Designing a minibinder against an Amycolatopsis anti-anti-sigma factor

A surface that mixes oily and charged side chains makes two demands on a binder: it must cover the nonpolar groups without depriving their polar neighbors of water or of a replacement partner. The anti-anti-sigma factor from Amycolatopsis presents such a surface, with helices and loops that set alanine, leucine and valine beside arginine and acidic residues. All structures and binding effects described here come from evaluating computer-generated interfaces, not from measurement.

The target sequence, possibly one domain of the protein, is: MDTSSNHVTVTKRLTVAVTVTATGHAVVTVAGELDAATTARFADCLGGTLHPSCGAVVVDLSGVTFCAAAGLRALLNFTGEARVRGVPVAVVADHTAVTRPVQVLQLTQALSLHERLPDALAWLAVPPCPAGSGPHRPAS

The starting design, a 72-residue minibinder, is: MDSFDIWLKDRSPKELYKMVVKLFKLIPKIIVKFKKGKESKEYTEEEFKKEIRQFMSFIELIIDAIIEKEER

Folding the sequences together gives this model.
């Protein structure tokens, strides 16, 4: 179970699993339905990832089969809070339950939406351009 | 003001109205999908109701944003 400080939250229709990688990234794997009844639990789990040792967060929604407006609001609010704290966030989704509302509301860029987990992880690993000669690779 | 409210504030009323129209245009497609899926058992009544609730929740959200912009 505990390969990277895993946490799993299960409710009637929602599963949220948090895996912390060796590099300090949190991968939040979500499965099931995000609606008014489950959104509070989802938001709590996301908020728990923003501790001082967190390097970045990936929210993997590939297992989400339903996402109401409350779920999307919670997600966008989380990305905003993470931004204030300087924590990069990427979102993974390829199911139309999530991608369609995101596209209609034009939130793809605001959520840093990626189709697959490897794409999100690669995006988080790349520092912003240009090709500077910095001593290390921060998000700047 | 939360990040969702900030994002909505950055949308013009015209953009918000267009989003509502897009959502309403999808409802007939959902109804057709239900009729076809019911016959083939690929799309249940529960799935249909859930998809309709999803779109209605987004419509409500955008309408609330339009109202909020008109009050400010």
């Amino acid at each position: 179970m505990d390969t990277s400080s895993n946490h799993v939250t299960v409710t009637k229709r929602l599963t949220v699993a948090v895996t912390v990688t060796a590099t300090g990234h949190a991968v939040v794997t979500v499965a099931g339905e995000l609606d008014a009844a489950t959104t509070a639990r989802f938001a709590d789990c996301l908020g728990g990832t923003l501790h001082p040792s967190c390097g970045a967060v990936v929210v993997d929604l590939s297992g989400v089969t339903f996402c109401a407006a409350a779920g999307l609001r919670a997600l966008l609010n989380f990305t905003g809070e993470a931004r204030v704290r300087g924590v990069p966030v990427a979102v993974v989704a390829d199911h139309t339950a999530v991608t369609r509302p995101v596209q209609v509301l034009q939130l793809t860029q605001a959520l840093s939406l990626h189709e697959r987990l490897p794409d999100a992880l690669a995006w988080l690993a790349v520092p912003p351009c240009p090709a500077g000669s910095g001593p290390h690779r921060p998000a700047s | 003001m939360d990040s969702f409210d900030i994002w909505l504030k950055d949308r013009s009323p015209k953009e918000l109205y267009k989003m509502v129209v897009k959502l309403f245009k999808l409802i007939p497609k959902i109804i057709v999908k239900f009729k076809k899926g019911k016959e083939s058992k690929e799309y249940t009544e529960e799935e249909f109701k859930k998809e309709i609730r999803q779109f209605m929740s987004f419509i409500e959200l955008i309408i609330d944003a339009i109202i909020e912009k008109e009050e400010r």

In the starting model, the binder's first helix lies against target Arg73, Leu76 and Asn77, its second against the stretch from Arg100 to Gln106, and its third across the region around Phe66 and Ala69. Every swap names a binder residue, and each mutant is made from and compared with the incumbent, the best design up to that point.

The mutant combining Lys50Val and Phe55Glu has an estimated affinity close to that of the starting design, which remains the incumbent. In the third helix, Lys50 forms a salt bridge with target Glu33 and rests on target Phe66, while Phe55 packs against target Arg100. The replacements lose these contacts, with Val50 only grazing target Ala36 and Glu55 target Ala69. The original contacts appear dispensable, although one swap could be offsetting the other.

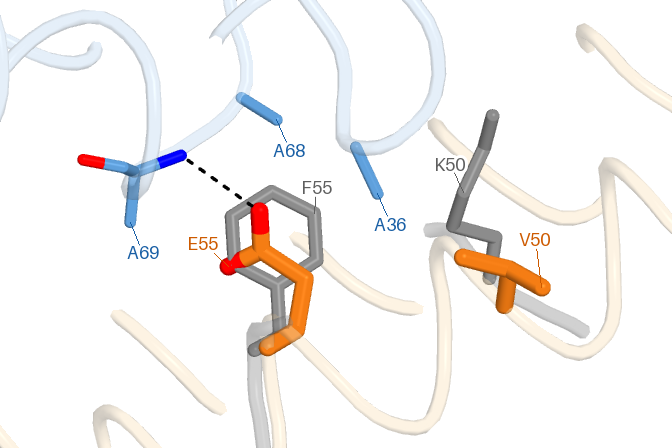
Lys50Val and Phe55Glu near target Ala36, Ala68 and Ala69, with the old binder laid onto the new pose, old side chains in gray, new ones in orange and target residues in blue. Throughout, dashed lines are the polar contacts of just the one model drawn; the text follows the consensus of the predictions, so the two can differ.

Phe4Leu with Trp7Leu seems not to matter for predicted binding, and the pair is set aside. Leu4 keeps the first helix against target Arg73 and Leu76 but loses a backbone hydrogen bond to Asn77. Where Trp7 covers target Leu76, Leu105 and Leu107, the smaller Leu7 just brushes Leu76, Leu107 and Ala110. A new hydrogen bond from binder Arg11 to the backbone of target Gln106 may compensate for the thinner packing.

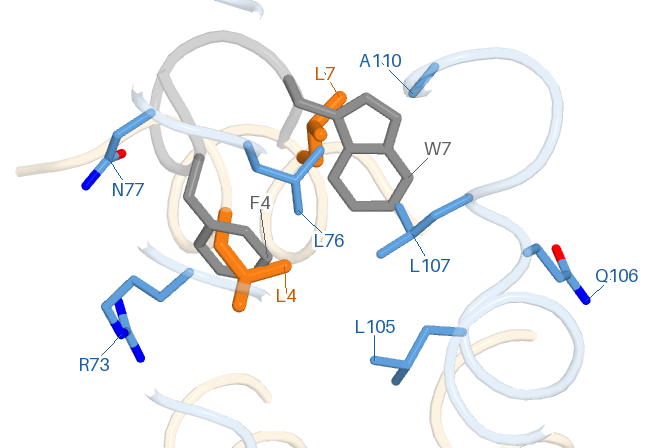
Phe4Leu and Trp7Leu beside target Arg73, Leu76, Asn77, Leu105 and Leu107.

When Ser3Ala is modeled, the complex is essentially unaffected, and the incumbent stands. Both serine and alanine pack on target Asn77 and make a backbone hydrogen bond with it, so the serine hydroxyl evidently adds little at the start of the first helix.

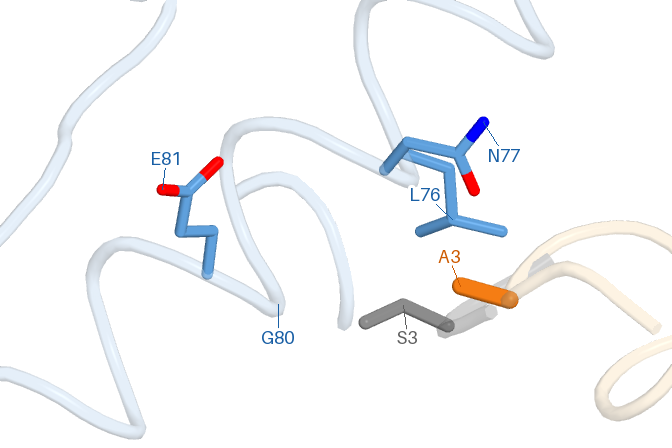
Ser3Ala near target Leu76, Asn77, Gly80 and Glu81.

The estimated affinity of the Lys50Arg mutant is about the same as the incumbent's, and the swap is not kept. Arginine reproduces lysine's salt bridge with target Glu33 and its packing on target Phe66. In this arrangement, one long, positively charged side chain seems to serve as well as the other.

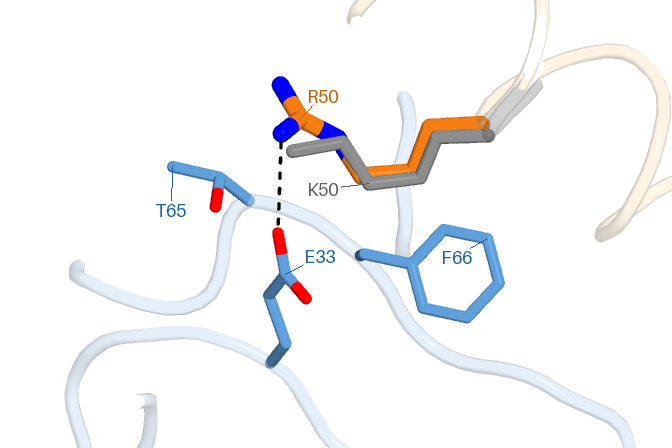
Lys50Arg beside target Glu33, Thr65 and Phe66.

Phe58Ser is predicted to hurt binding and is dropped. The phenyl ring projects from the third helix onto a nonpolar patch formed by target Ala68, Ala69, Leu72, Pro101 and Leu105. With serine, the model finds no reliable binding arrangement, presumably because a small polar group cannot replace the ring's hydrophobic cover.

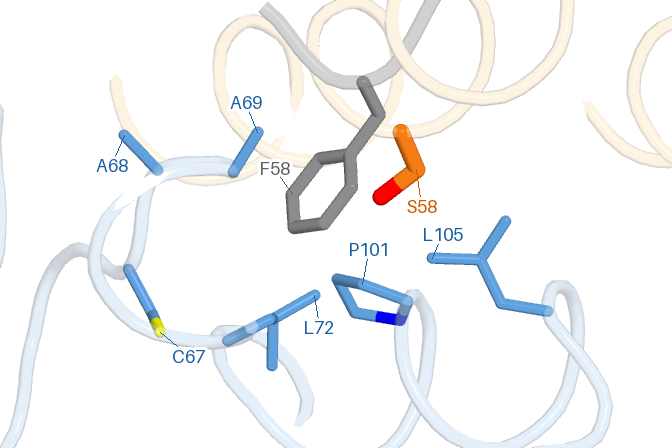
Phe58Ser among target Ala68, Ala69, Leu72, Pro101 and Leu105.

Modeling Ser57Leu destabilizes the complex, so serine stays. Ser57, in the third helix, hydrogen-bonds to the backbone of target Ala69, whereas the mutant cannot be placed on the target with confidence. Leucine has no hydroxyl to offer, and its bulk may also obstruct a close approach to the target's main chain.

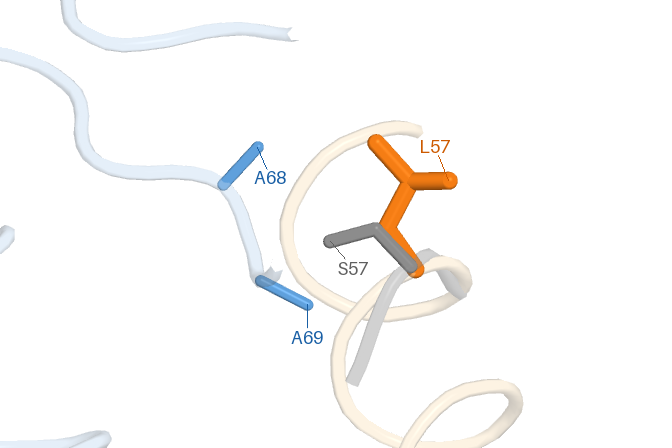
Ser57Leu near target Ala68 and Ala69, with the mutant laid onto the earlier design's pose.

The Gln54Asp mutant's affinity is estimated to be higher than the incumbent's, and it becomes the new incumbent. Gln54, in the third helix, packs on target Phe66 and hydrogen-bonds to the backbone of Cys67 and Ala97; the shorter aspartate gives all this up for a faint contact with target Ala36. Elsewhere, binder Ser3 gains packing on target Leu76, and binder Lys33 forms a salt bridge with target Glu33, though it also nears the like charge of target Arg13. The benefit probably comes from a reseating of the binder rather than from the aspartate's own contact.

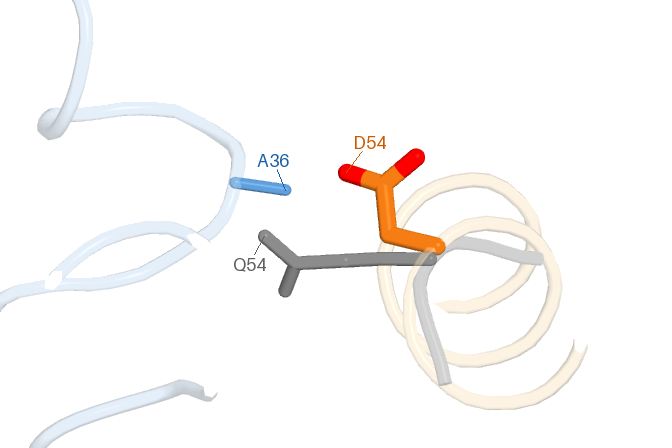
Gln54Asp near target Ala36, with the old binder laid onto the new pose.

Together, Glu42His and Lys50Leu appear to hurt predicted binding, and neither is retained. In the incumbent, Glu42 lies in a binder loop and makes backbone hydrogen bonds with target Lys12 and Arg13, while Lys50 now packs on target Ala36. The mutant has no dependable pose. Removing an acid near two basic target residues could be costly, but the two swaps cannot be separated here.

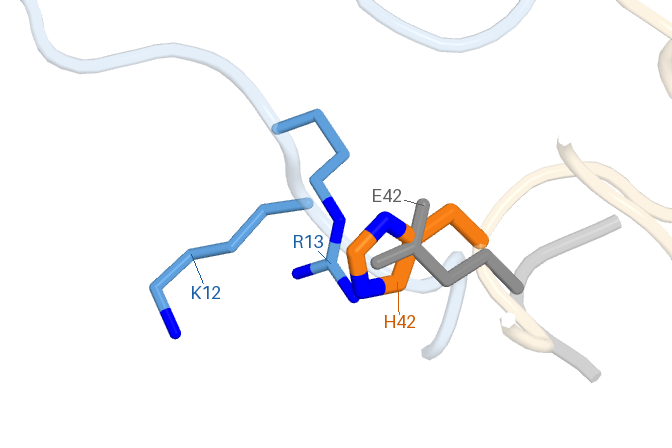
Glu42His beside target Lys12 and Arg13.

With Phe58Tyr, the modeled complex is destabilized, and the incumbent is unchanged. Phe58 now rests on target Ala69, Arg73 and Leu105, while the tyrosine version yields no convincing placement. Since the ring is preserved, the added hydroxyl is the likely liability, through crowding or the cost of burying a polar group.

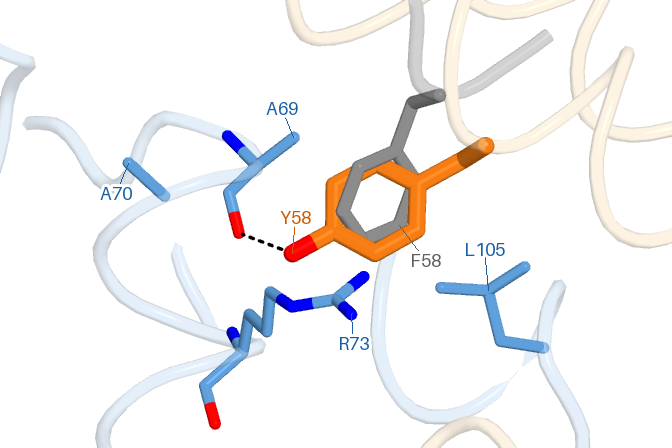
Phe58Tyr among target Ala69, Ala70, Arg73 and Leu105.

The affinity estimated for Glu42Pro is far below the incumbent's, and the mutant is discarded. The loop's backbone hydrogen bonds with target Lys12 and Arg13 give way to an uncertain pose. Proline, like the earlier histidine, removes the negative charge; it also lacks an amide hydrogen and restricts the backbone, which may explain the larger penalty.

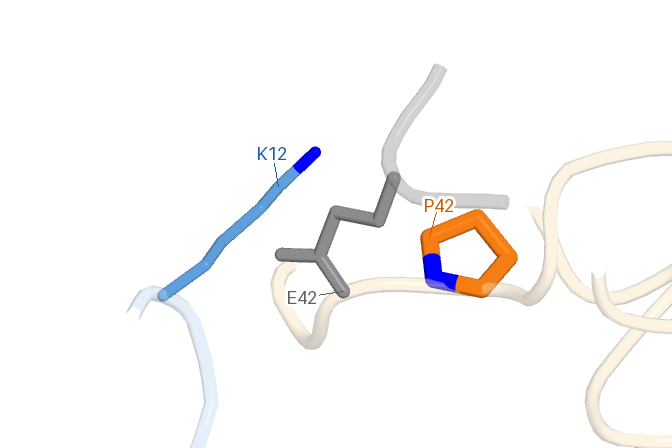
Glu42Pro near target Lys12, with the mutant laid onto the earlier design's pose.

Glu47Met seems to weaken computed binding and is not adopted. Glu47 reaches from the third helix to form a salt bridge with target Arg13, and no well-defined complex emerges with methionine. A neutral side chain cannot pair with the arginine, which suggests that charge matters at this edge of the site.

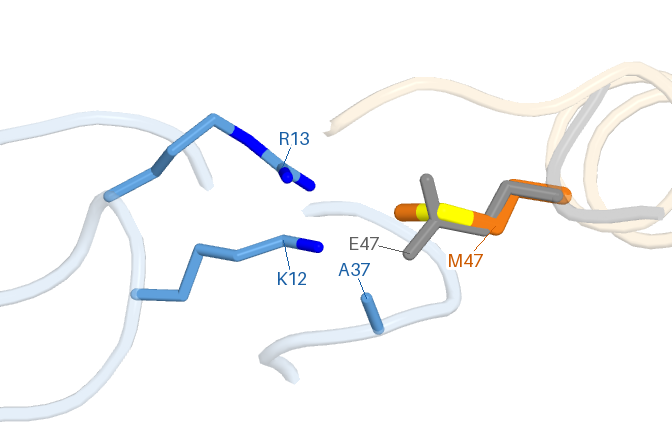
Glu47Met near target Lys12, Arg13 and Ala37.

When Met1Pro is modeled, the complex is stabilized, and this mutant takes over as the incumbent. Neither residue at the binder's amino terminus makes a lasting contact with the target, and binder Ser3 loses its packing on target Leu76. The contacts do not explain the gain.

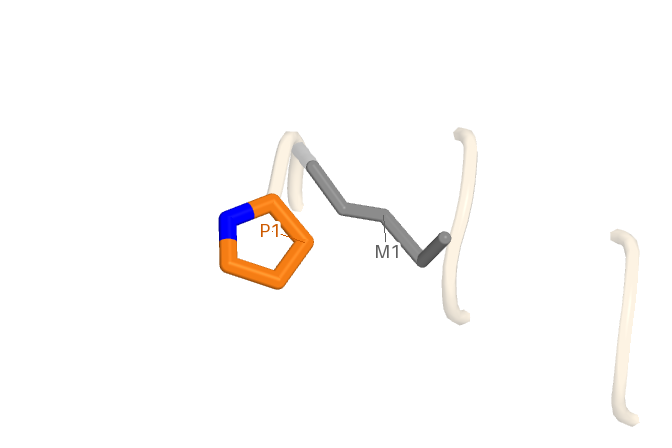
Met1Pro, with no target residue close enough to be drawn.

The mutant carrying Asp2Glu and Ile30Thr has a far lower estimated affinity than the incumbent and is rejected. Asp2, just before the first helix, forms a salt bridge with target Arg73 and both packs on and hydrogen-bonds to target Asn77. Ile30, in the second helix, packs on target Phe66. No trustworthy pose survives the pair. A longer acid could misalign the polar contacts, and threonine offers less nonpolar surface than isoleucine, so either or both may be responsible.

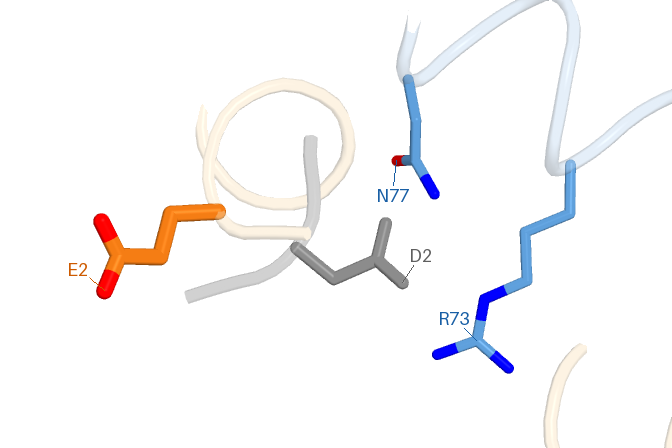
Asp2Glu beside target Arg73 and Asn77.

Lys50Arg with Glu71Lys is predicted to help binding, and both swaps pass into a new incumbent. Arg50 keeps lysine's packing on target Ala36 and adds a hydrogen bond to that residue's backbone. Position 71, at the end of the third helix, has no steady target contact before or after. Lys50Arg was neutral when it faced target Glu33, so its new surroundings may suit arginine better, but the distant charge reversal could equally contribute.

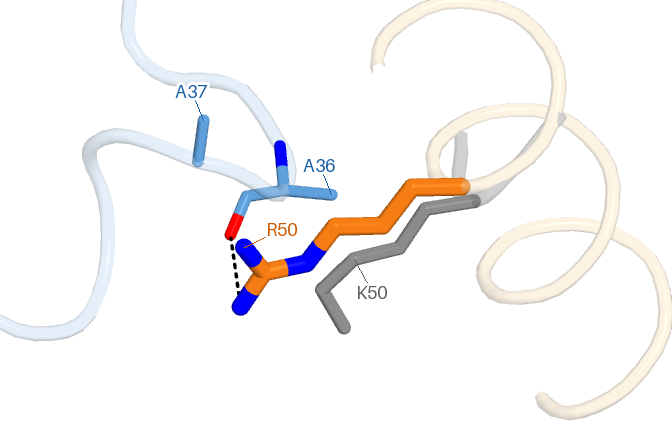
Lys50Arg beside target Ala36 and Ala37.

Modeling Arg11Phe together with Phe58Tyr strongly destabilizes the complex, and the incumbent holds. Phe11 packs on target Gln106, where the loop arginine has no persistent partner. Tyr58 leaves target Arg73, contacts Ala68, Ala69, Leu72, Pro101 and Leu105, and hydrogen-bonds to the backbone of Cys67. Binder Phe4 and Trp7 gain packing on target Leu105 and Ala110, respectively, but binder Asp2 and Phe4 lose their hold on target Asn77. The new contacts thus seem to come with a less favorable seating of the binder.

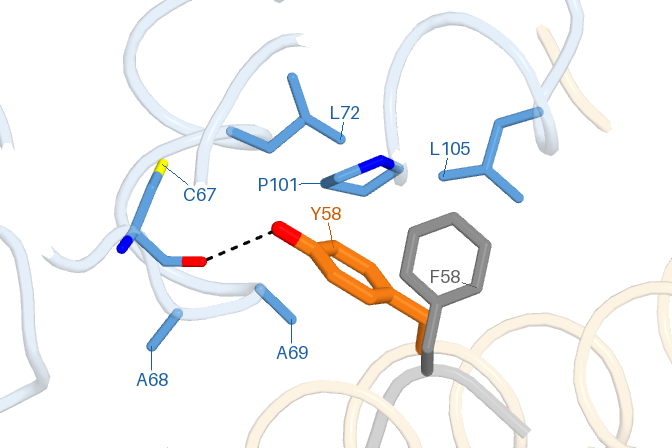
Phe58Tyr among target Cys67, Ala68, Ala69, Leu72, Pro101 and Leu105, with the old binder laid onto the new pose.

Phe58Tyr alone, made in the same incumbent, gives a far lower estimated affinity and is also left behind. Phenylalanine's packing on target Ala69, Arg73 and Leu105 is replaced by an unresolved pose. Tyrosine is therefore sufficient for a large predicted loss without Arg11Phe, consistent with a patch that accommodates a hydroxyl poorly.

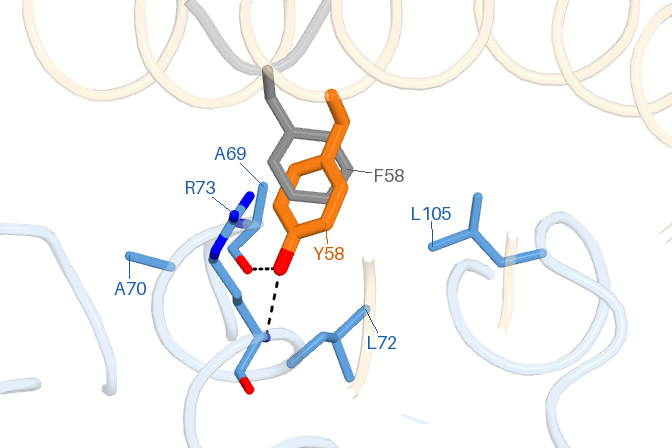
Phe58Tyr among target Ala69, Ala70, Leu72, Arg73 and Leu105.

Lys22Arg appears to hurt predicted binding severely, so lysine remains. Lys22, in the second helix, packs on target Val104, presumably through its hydrocarbon stem, whereas the arginine mutant has no credible placement. The charge is unchanged, so the broader guanidinium group may fit poorly, although the contacts hardly account for so large an effect.

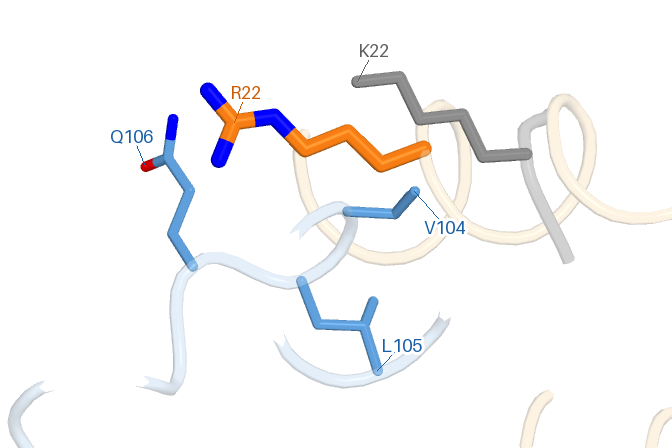
Lys22Arg near target Val104, Leu105 and Gln106.

When Glu15Gln and Phe34Tyr are modeled together, the complex is stabilized, and the mutant becomes the incumbent. Both positions lie in the second helix. Gln15 retains glutamate's backbone hydrogen bond with target Gln106 but loses its packing there, and position 34 has no regular target contact with either ring. Binder Glu51 gains packing on target Ala36. This hints at a small adjustment of the interface, for which neither swap can be credited alone.

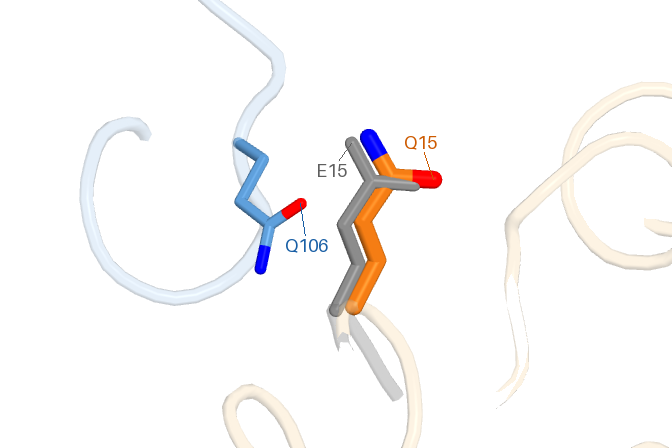
Glu15Gln beside target Gln106.

This last incumbent is the best design overall, carrying Met1Pro, Glu15Gln, Phe34Tyr, Lys50Arg, Gln54Asp and Glu71Lys. Its interface is modeled with confidence, and it is predicted to bind far better than the starting design.

Its sequence is: PDSFDIWLKDRSPKQLYKMVVKLFKLIPKIIVKYKKGKESKEYTEEEFKREIRDFMSFIELIIDAIIEKEKR

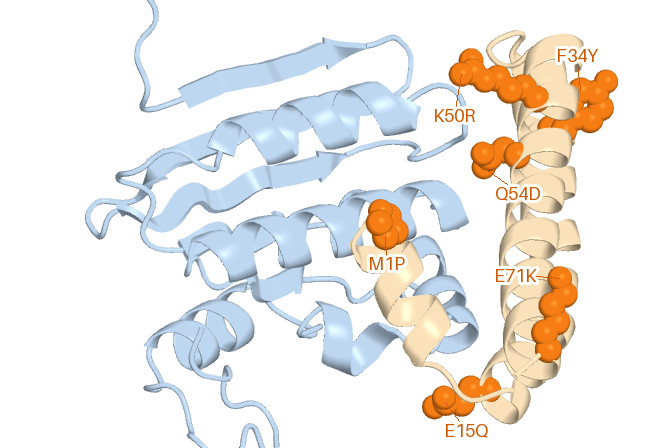
The whole final complex, with the target in pale blue, the binder in pale orange and side chains that differ from the start as orange spheres.

Against this target, the predictions favor a nonpolar center with polar contacts on either side. The clearest preference is for phenylalanine at binder position 58, over target Ala69, Arg73 and Leu105; serine and tyrosine are both disfavored. Nearby, they favor the small, polar Ser57 over leucine and Lys22 over arginine, with binder Met19, Leu23 and Leu26 extending the cover around target Val104 and Leu105. On one flank, binder Asp2 and Asp5 pair with target Arg73, while the neighboring positions 3, 4 and 7 tolerate the smaller residues tried. Asp2 and Ile30, the latter on target Phe66, are best left alone, although they were only changed together.

On the other flank, the predictions favor glutamate at binder position 47 for target Arg13, glutamate at loop position 42 beside target Lys12, and aspartate at position 54 by target Ala36, where Arg50 is a plausible but less certain asset. They argue against neutralizing the acids that face Lys12 and Arg13, putting proline at position 42, or introducing a hydroxyl at position 58, even where doing so appears to add contacts.